The target was a thioredoxin-like fold domain-containing protein from Chloroflexota, possibly represented here by a single domain.

Target sequence: MPTAASMIGQEHQITIYVAKHCTTCDYSYQVAEEIRRKFPHVQVRIVDLEQTTEVIPEIVFATPTYLLDGRVWSLGNPSPAHVEQTLSPLTRKRNGKVDR

Starting minibinder sequence: DEEEEIVERFLRRISRVVDEFLKENGEKKVDADEFIDYLKENSDHFYLYMPNFKSLIRSVFKEADDSGDGLIDKEEFRREFRKVLKERLKEEAQ

A model of the two together, with the target as the first chain:
Amino acid sequence: MPTAASMIGQEHQITIYVAKHCTTCDYSYQVAEEIRRKFPHVQVRIVDLEQTTEVIPEIVFATPTYLLDGRVWSLGNPSPAHVEQTLSPLTRKRNGKVDR
Amino acid sequence: DEEEEIVERFLRRISRVVDEFLKENGEKKVDADEFIDYLKENSDHFYLYMPNFKSLIRSVFKEADDSGDGLIDKEEFRREFRKVLKERLKEEAQ
């Protein structure tokens, strides 16, 4: 029988679109690692526009571009503060210290 | 609002490129294809995904072109780019 915590789930996904000739995308890999480390309930995947076989969303017209749960969250690399402000509430809110 | 900040940050970056283009060409107005071609040659600053970028820019010029000559000035570009991009961000959220 699933618990309340398992039913709340923390299935948030960040997709980062990058390209080889995108100099600012080098930092995007560091951002991905920071998010994975600090917010383990947020899934991060990186999609290289020059190597992927996926259909690219029409709103993705430049790199780096960050989607959060399918919505554009950042055009360009976010600041560490922007990452924290966005993702901290999701983790606390969804991981349910409220479920005692 | 968060969408507004996304648009304004990107708009500041692209506006600089428009300013450089117009300065280098002595033109007060810009053609969509000329602008796209200029960015292709000057994309070292950022990577553009051309299928989607061309679609976006053509939509901006279509909405902004009051005179029907295919040309818009910097002020019209900024105004309409903000509008088109914000609309596309809202449509994706649905």

The site comprised the target's loop from Ile56 to Pro64, its strand from Arg71 to Leu75, and neighboring residues including His21 to Thr24 and Leu49. All structures and binding changes were computed from modelled interfaces, not measured. Each design was compared with the parent sequence, the best binder up to that point.

Design 1 changed lysine 29 to glutamate and tyrosine 49 to methionine, and the complex was predicted to form less readily. Both positions lay in binder loops, with 29 making no steady contact. Met49 kept the backbone hydrogen bond to target Phe61 and packing on Ile56 and Phe61, but lost target Leu49, suggesting that a slender chain filled this hydrophobic patch less well.

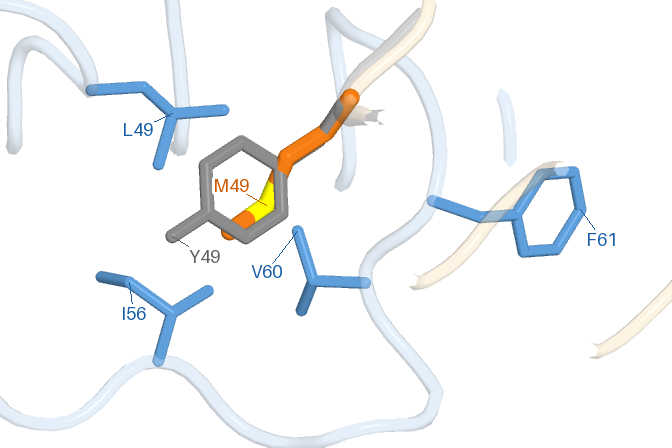
Tyrosine 49 to methionine near target Leu49, Ile56 and Phe61, with the old side chain gray, the new one orange and target residues blue. Throughout, dashed lines are the polar contacts of just the one model drawn; the description keeps to bonds found in a majority of the models.

In design 2, the predicted effect of tyrosine 47 to tryptophan and leucine 56 to glutamate was a large reduction in binding. No reliable pose emerged. The binder's loop residue Tyr47 had lain against target Ala19, Cys22, Glu50 and Thr63, and its Leu56, in helix 3, against target Phe61. A bulkier ring or a charge beside Phe61 could have been responsible.

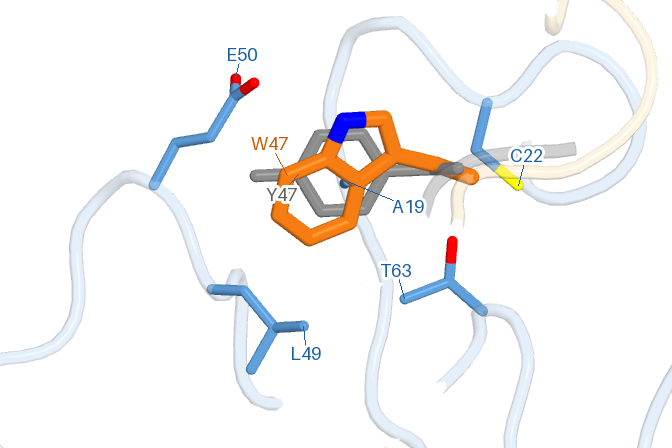
Tyrosine 47 to tryptophan near target Ala19, Cys22, Glu50 and Thr63.

Design 3 carried arginine 9 to glutamine and alanine 93 to asparagine; predicted binding was enhanced. In helix 1, where Arg9 had lacked a steady partner, Gln9 hydrogen-bonded to target Ser74 and the Leu75 backbone and packed on Leu75. In helix 4, Asn93 added a backbone hydrogen bond to target Arg71. Both plausibly helped secure the target strand, and this design became the parent sequence.

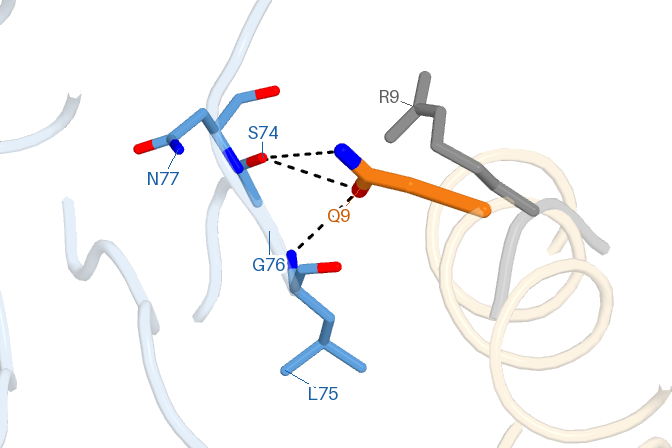
Arginine 9 to glutamine near target Ser74 and Leu75.

With arginine 13 to asparagine and histidine 45 to proline, design 4 was expected to associate less readily. The shorter Asn13 in helix 1 no longer reached target Gly76. In the binder loop, Pro45 packed on target Thr24 but lost the backbone-to-backbone hydrogen bond with it. Either loss may have mattered.

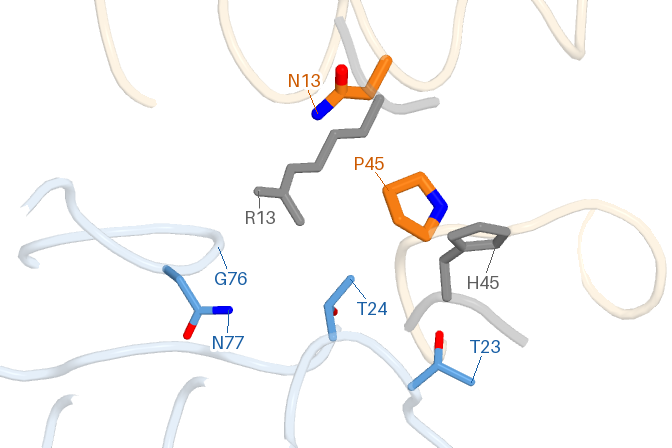
Histidine 45 to proline and arginine 13 to asparagine near target Thr23, Thr24 and Gly76.

For design 5, tyrosine 47 to arginine and arginine 88 to lysine produced a large computed reduction. Arg47 formed a salt bridge with target Glu50 and bonded to the Lys20 backbone, but gave up packing on His21, Leu49 and Thr63. Lys88, in helix 4, retained the salt bridge to target Glu58. The new polar contacts apparently did not compensate for what was lost.

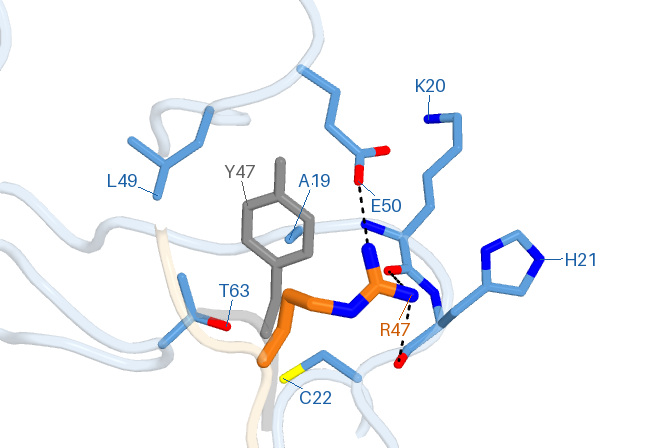
Tyrosine 47 to arginine near target Lys20, His21, Leu49, Glu50 and Thr63.

Design 6 combined tyrosine 47 to histidine with leucine 56 to glutamate; modelled binding was greatly diminished. Again, no dependable pose was obtained. The shared binder Glu56 pointed to a penalty for charge against target Phe61, although position 47 had changed both times.

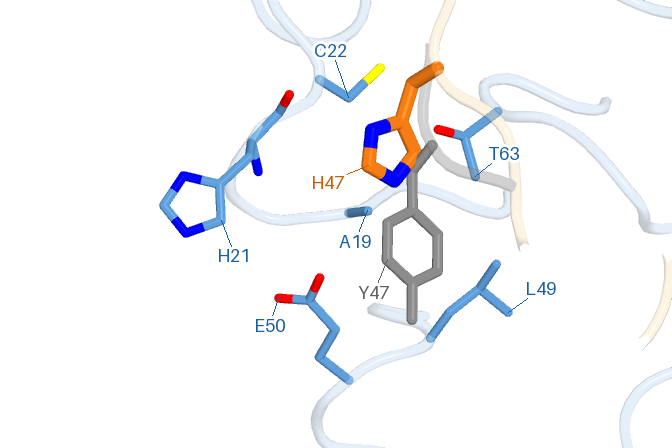
Tyrosine 47 to histidine near target Ala19, His21, Leu49 and Thr63.

Design 7, with histidine 45 to proline and tyrosine 47 to phenylalanine, was predicted to form the complex far less readily. Pro45 made backbone bonds with target Thr23 and Thr24, while Phe47 gained target Cys22 but lost Leu49 and Glu50. Binder Gln9 also lost target Leu75, so the cause could not be localized.

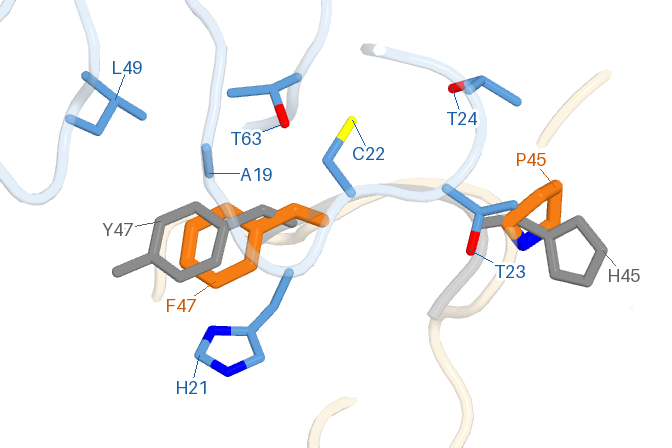
Tyrosine 47 to phenylalanine and histidine 45 to proline near target Cys22, Thr23, Thr24 and Leu49.

In design 8, phenylalanine 10 to leucine and asparagine 52 to valine sharply reduced predicted binding. Leu10, in helix 1, kept target Phe61 and Leu75 but lost Ala62. Val52, in helix 3, preserved packing but could not reproduce asparagine's hydrogen bonds to the target backbone at Pro57 and Val60, probably leaving those polar groups unsatisfied.

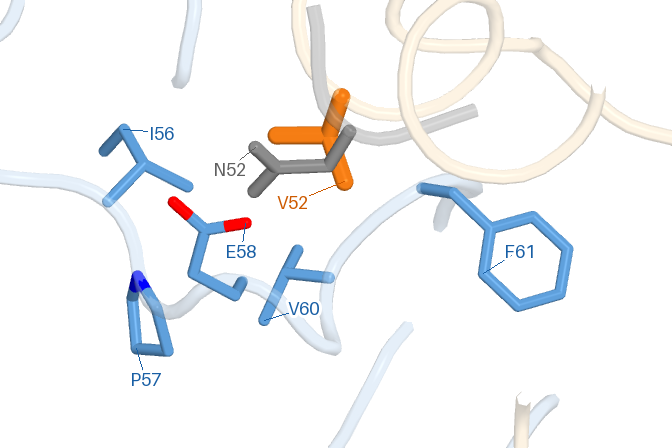
Asparagine 52 to valine near target Pro57, Val60 and Phe61.

Design 9 carried isoleucine 6 to methionine and glutamine 9 to tryptophan; computed binding was diminished. Met6, in helix 1, exchanged target Trp73 for Ser74. Trp9 lay on target Leu75 and Gly76 without glutamine's hydrogen bonds, suggesting that bulk was a poor replacement for polar pairing along this strand.

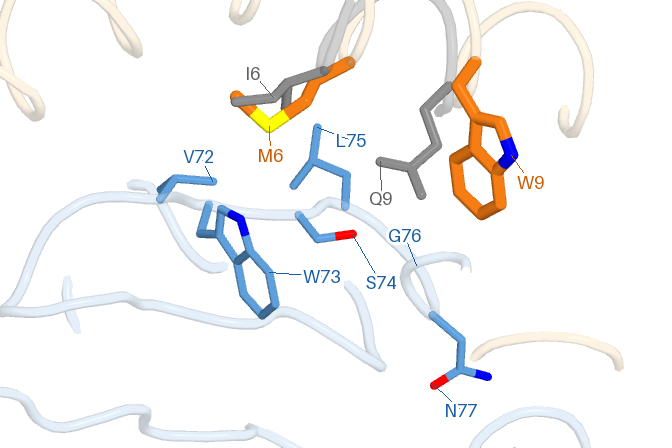
Isoleucine 6 to methionine and glutamine 9 to tryptophan near target Val72 to Gly76.

With tyrosine 49 to leucine and leucine 89 to isoleucine, design 10 was expected to associate about as readily as the parent sequence, which was retained. Binder Leu49 reproduced tyrosine's contacts, including target Leu49, and Ile89 in helix 4 still covered target Ile59 and Val72. Position 49 thus appeared not to require a ring.

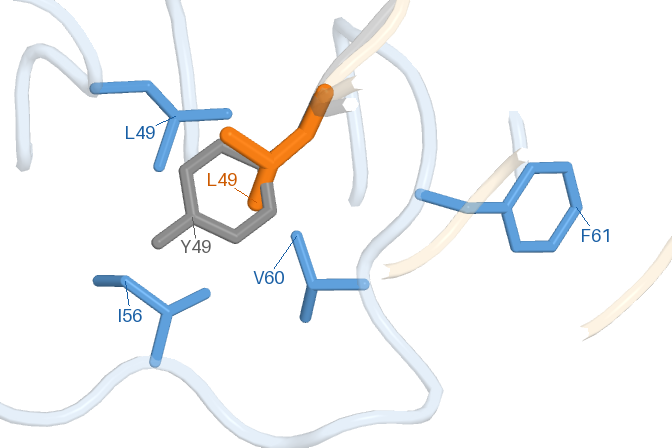
Tyrosine 49 to leucine near target Leu49, Ile56 and Phe61.

For design 11, the predicted effect of phenylalanine 10 to tyrosine and glutamate 92 to leucine was a reduction. Tyr10 bonded to the backbone of target Ile59 but lost Ala62, and binder Gln9 lost its bond to target Ser74. In helix 4, position 92 moved from target Ile59 to Pro57. Accommodating the hydroxyl may have displaced the binder.

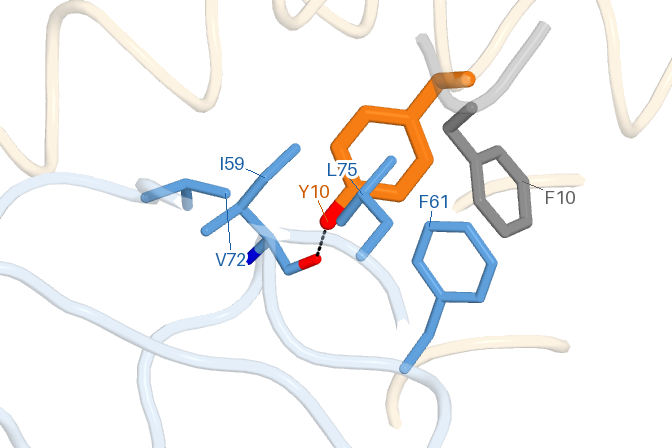
Phenylalanine 10 to tyrosine near target Ile59, Phe61 and Leu75, with the old binder superposed on the new pose.

Design 12 combined arginine 13 to threonine with asparagine 52 to methionine; modelled binding fell steeply. Thr13 lost target Gly76, and binder Gln9 disengaged from the strand. Met52 added packing on target Ile56 but, like valine, forfeited the bonds to Pro57 and Val60, reinforcing the inference that this position needed a hydrogen-bond donor.

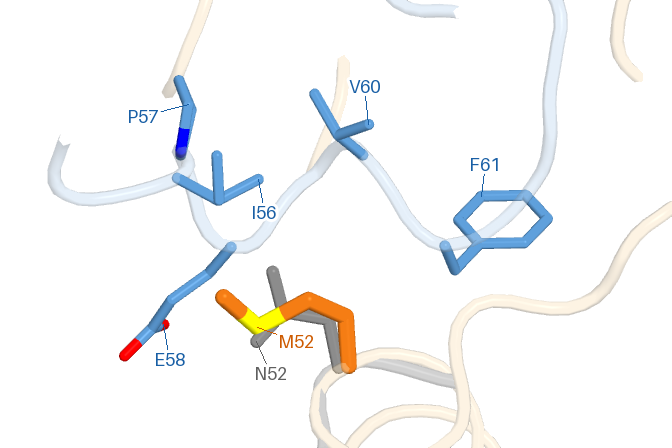
Asparagine 52 to methionine near target Ile56, Pro57 and Val60.

Design 13, with histidine 45 to methionine and phenylalanine 53 to threonine, was predicted to form the complex much less readily. The Met45 backbone paired with target Thr63 instead of Thr24, suggesting a shifted loop, and binder Gln9 lost its strand contacts. Thr53, in helix 3, bonded to the backbone of target Phe61 but offered its ring less hydrophobic surface.

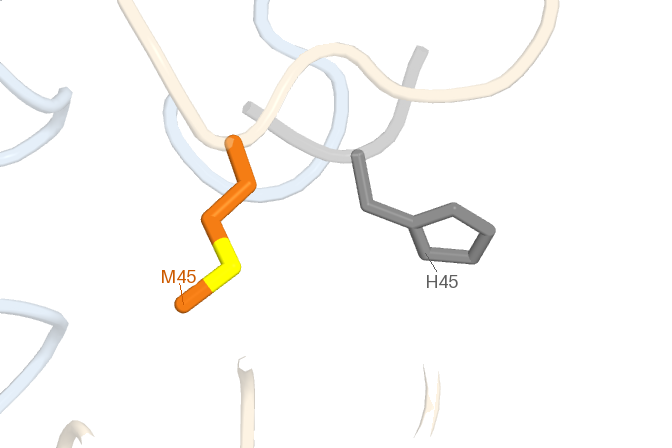
Histidine 45 to methionine, with the old binder superposed on the new pose and no target residue near enough to draw.

In design 14, tyrosine 49 to arginine and glutamate 92 to lysine caused a large predicted reduction. Arg49 bonded to the target backbone at Pro57 and Val60, and Lys92 formed a salt bridge with target Glu58. However, Arg49 lost target Leu49, as methionine had, and brought a charge to a hydrophobic patch, which may have outweighed these gains.

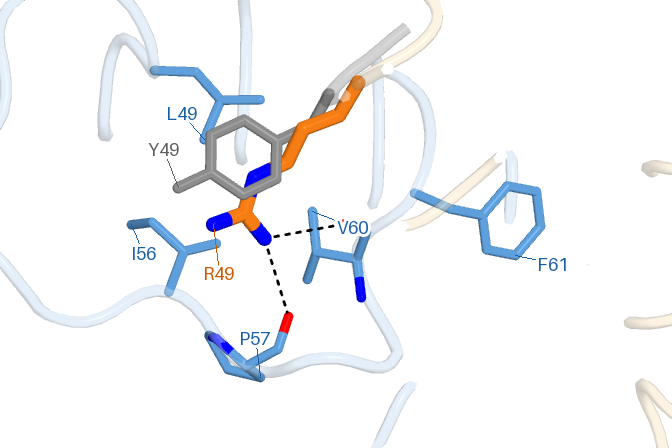
Tyrosine 49 to arginine near target Leu49, Pro57, Val60 and Phe61.

Design 15 carried phenylalanine 46 to aspartate and glutamate 92 to alanine; computed binding was enhanced. In the binder loop, Phe46 had only grazed the target, whereas Asp46 packed on His21 and Cys22 and hydrogen-bonded to the side chain and backbone of Thr23. A carboxylate often suits such a helix start, and apparently offset the backbone bonds lost at binder positions 44 and 45. Ala92 still touched target Ile59 and removed a negative charge near Glu58. Both substitutions entered the parent sequence.

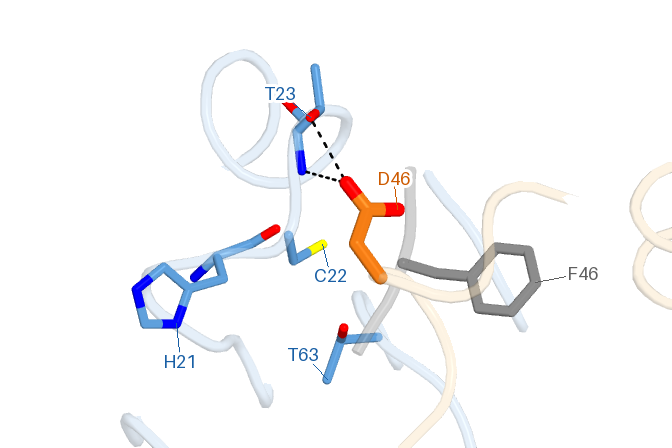
Phenylalanine 46 to aspartate near target His21, Cys22 and Thr23.

With phenylalanine 10 to methionine and tyrosine 47 to serine, design 16 was expected to associate far less readily. Met10 gained target Ile59 but lost Ala62, as leucine and tyrosine had. Ser47 maintained the backbone bonds to target Thr63, although neighboring Asp46 lost its packing on target His21 and Cys22. Either ring may have helped seat the binder.

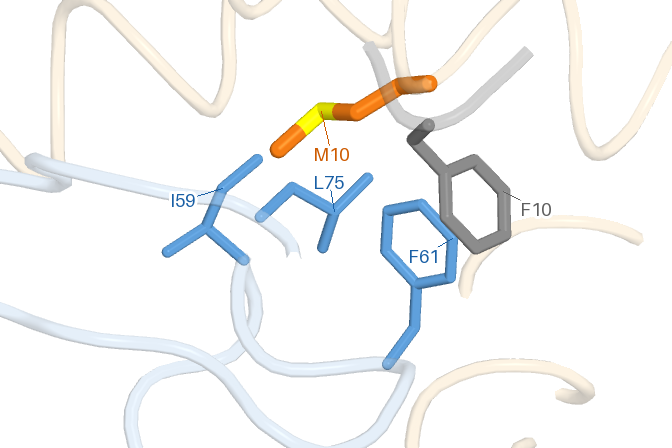
Phenylalanine 10 to methionine near target Ile59, Phe61 and Leu75, with the old binder superposed on the new pose.

For design 17, the predicted effect of glutamate 3 to isoleucine and arginine 88 to methionine was neutral, and neither was kept. Ile3, in helix 1, lost a salt bridge to target Arg71, while Met88 packed on target Ile59, which arginine had only brushed. The changes may have cancelled, or both been minor.

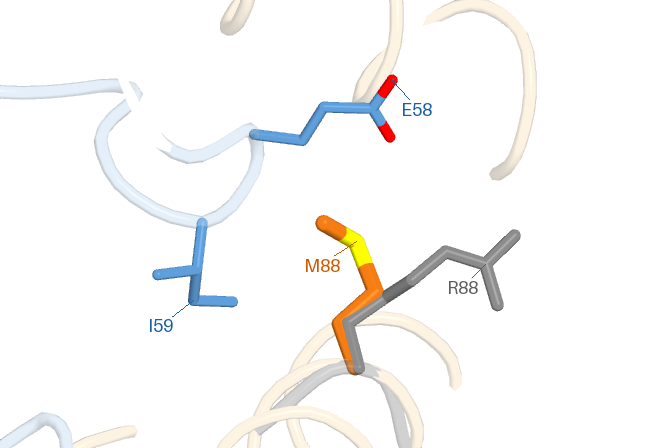
Arginine 88 to methionine near target Glu58 and Ile59.

Design 18 combined tyrosine 47 to phenylalanine with leucine 89 to valine; modelled binding was essentially preserved, and the parent sequence stood. Val89 kept target Val72 but lost Ile59. Position 47 now engaged target Thr63 through its backbone, which phenylalanine did equally well. In contrast to design 7, this suggested that the hydroxyl was dispensable in this background.

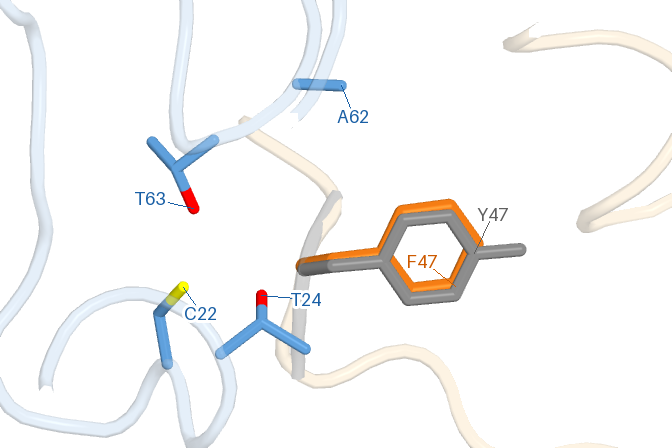
Tyrosine 47 to phenylalanine near target Cys22, Ala62 and Thr63.

Design 19, with glutamate 5 to arginine and isoleucine 6 to leucine, was predicted to form the complex more readily. Where Glu5 had made no steady contact, Arg5 reached from helix 1 to bond with the backbone of target Trp73. Leu6 added target Ser74 to its packing on Val72, Trp73 and Leu75, and binder Arg88 regained its salt bridge with target Glu58. Fuller coverage of the strand probably contributed, and both substitutions were retained.

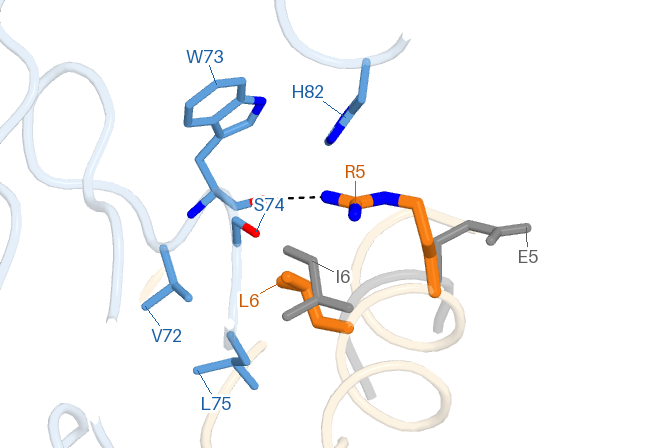
Isoleucine 6 to leucine and glutamate 5 to arginine near target Val72 to Leu75.

Design 19 was the best overall, with a confidently modelled interface and far better predicted binding than the starting binder. It carried Arg5, Leu6, Gln9, Asp46, Ala92 and Asn93.

Final binder sequence: DEEERLVEQFLRRISRVVDEFLKENGEKKVDADEFIDYLKENSDHDYLYMPNFKSLIRSVFKEADDSGDGLIDKEEFRREFRKVLKERLKEANQ

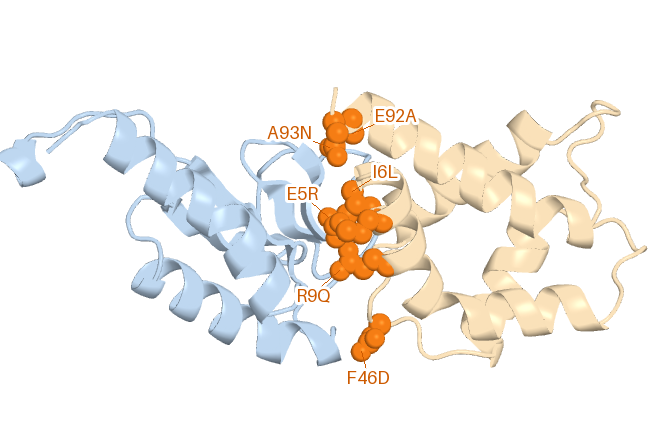
The final complex, with the target pale blue, the binder pale orange and the substituted side chains as orange spheres.

Overall, the predictions favored a hydrophobic enclosure of target Phe61 by binder Phe10, Phe53, Leu56, Leu85 and tyrosine or leucine at 49, with Asn52 bonding to the adjacent target backbone. Along the target strand, they favored aliphatic residues at binder positions 6 and 89 and polar partners at 5, 9 and 93. Near target Thr23 and Thr63, they favored binder Asp46, a long Arg13, and tyrosine or, in the later background, phenylalanine at 47. Because substitutions were paired, individual contributions remained inferences. The predictions argued against charge at binder positions 49 and 56, hydrophobic replacements at 9 and 52, proline at 45, and replacing Phe10 or Phe53.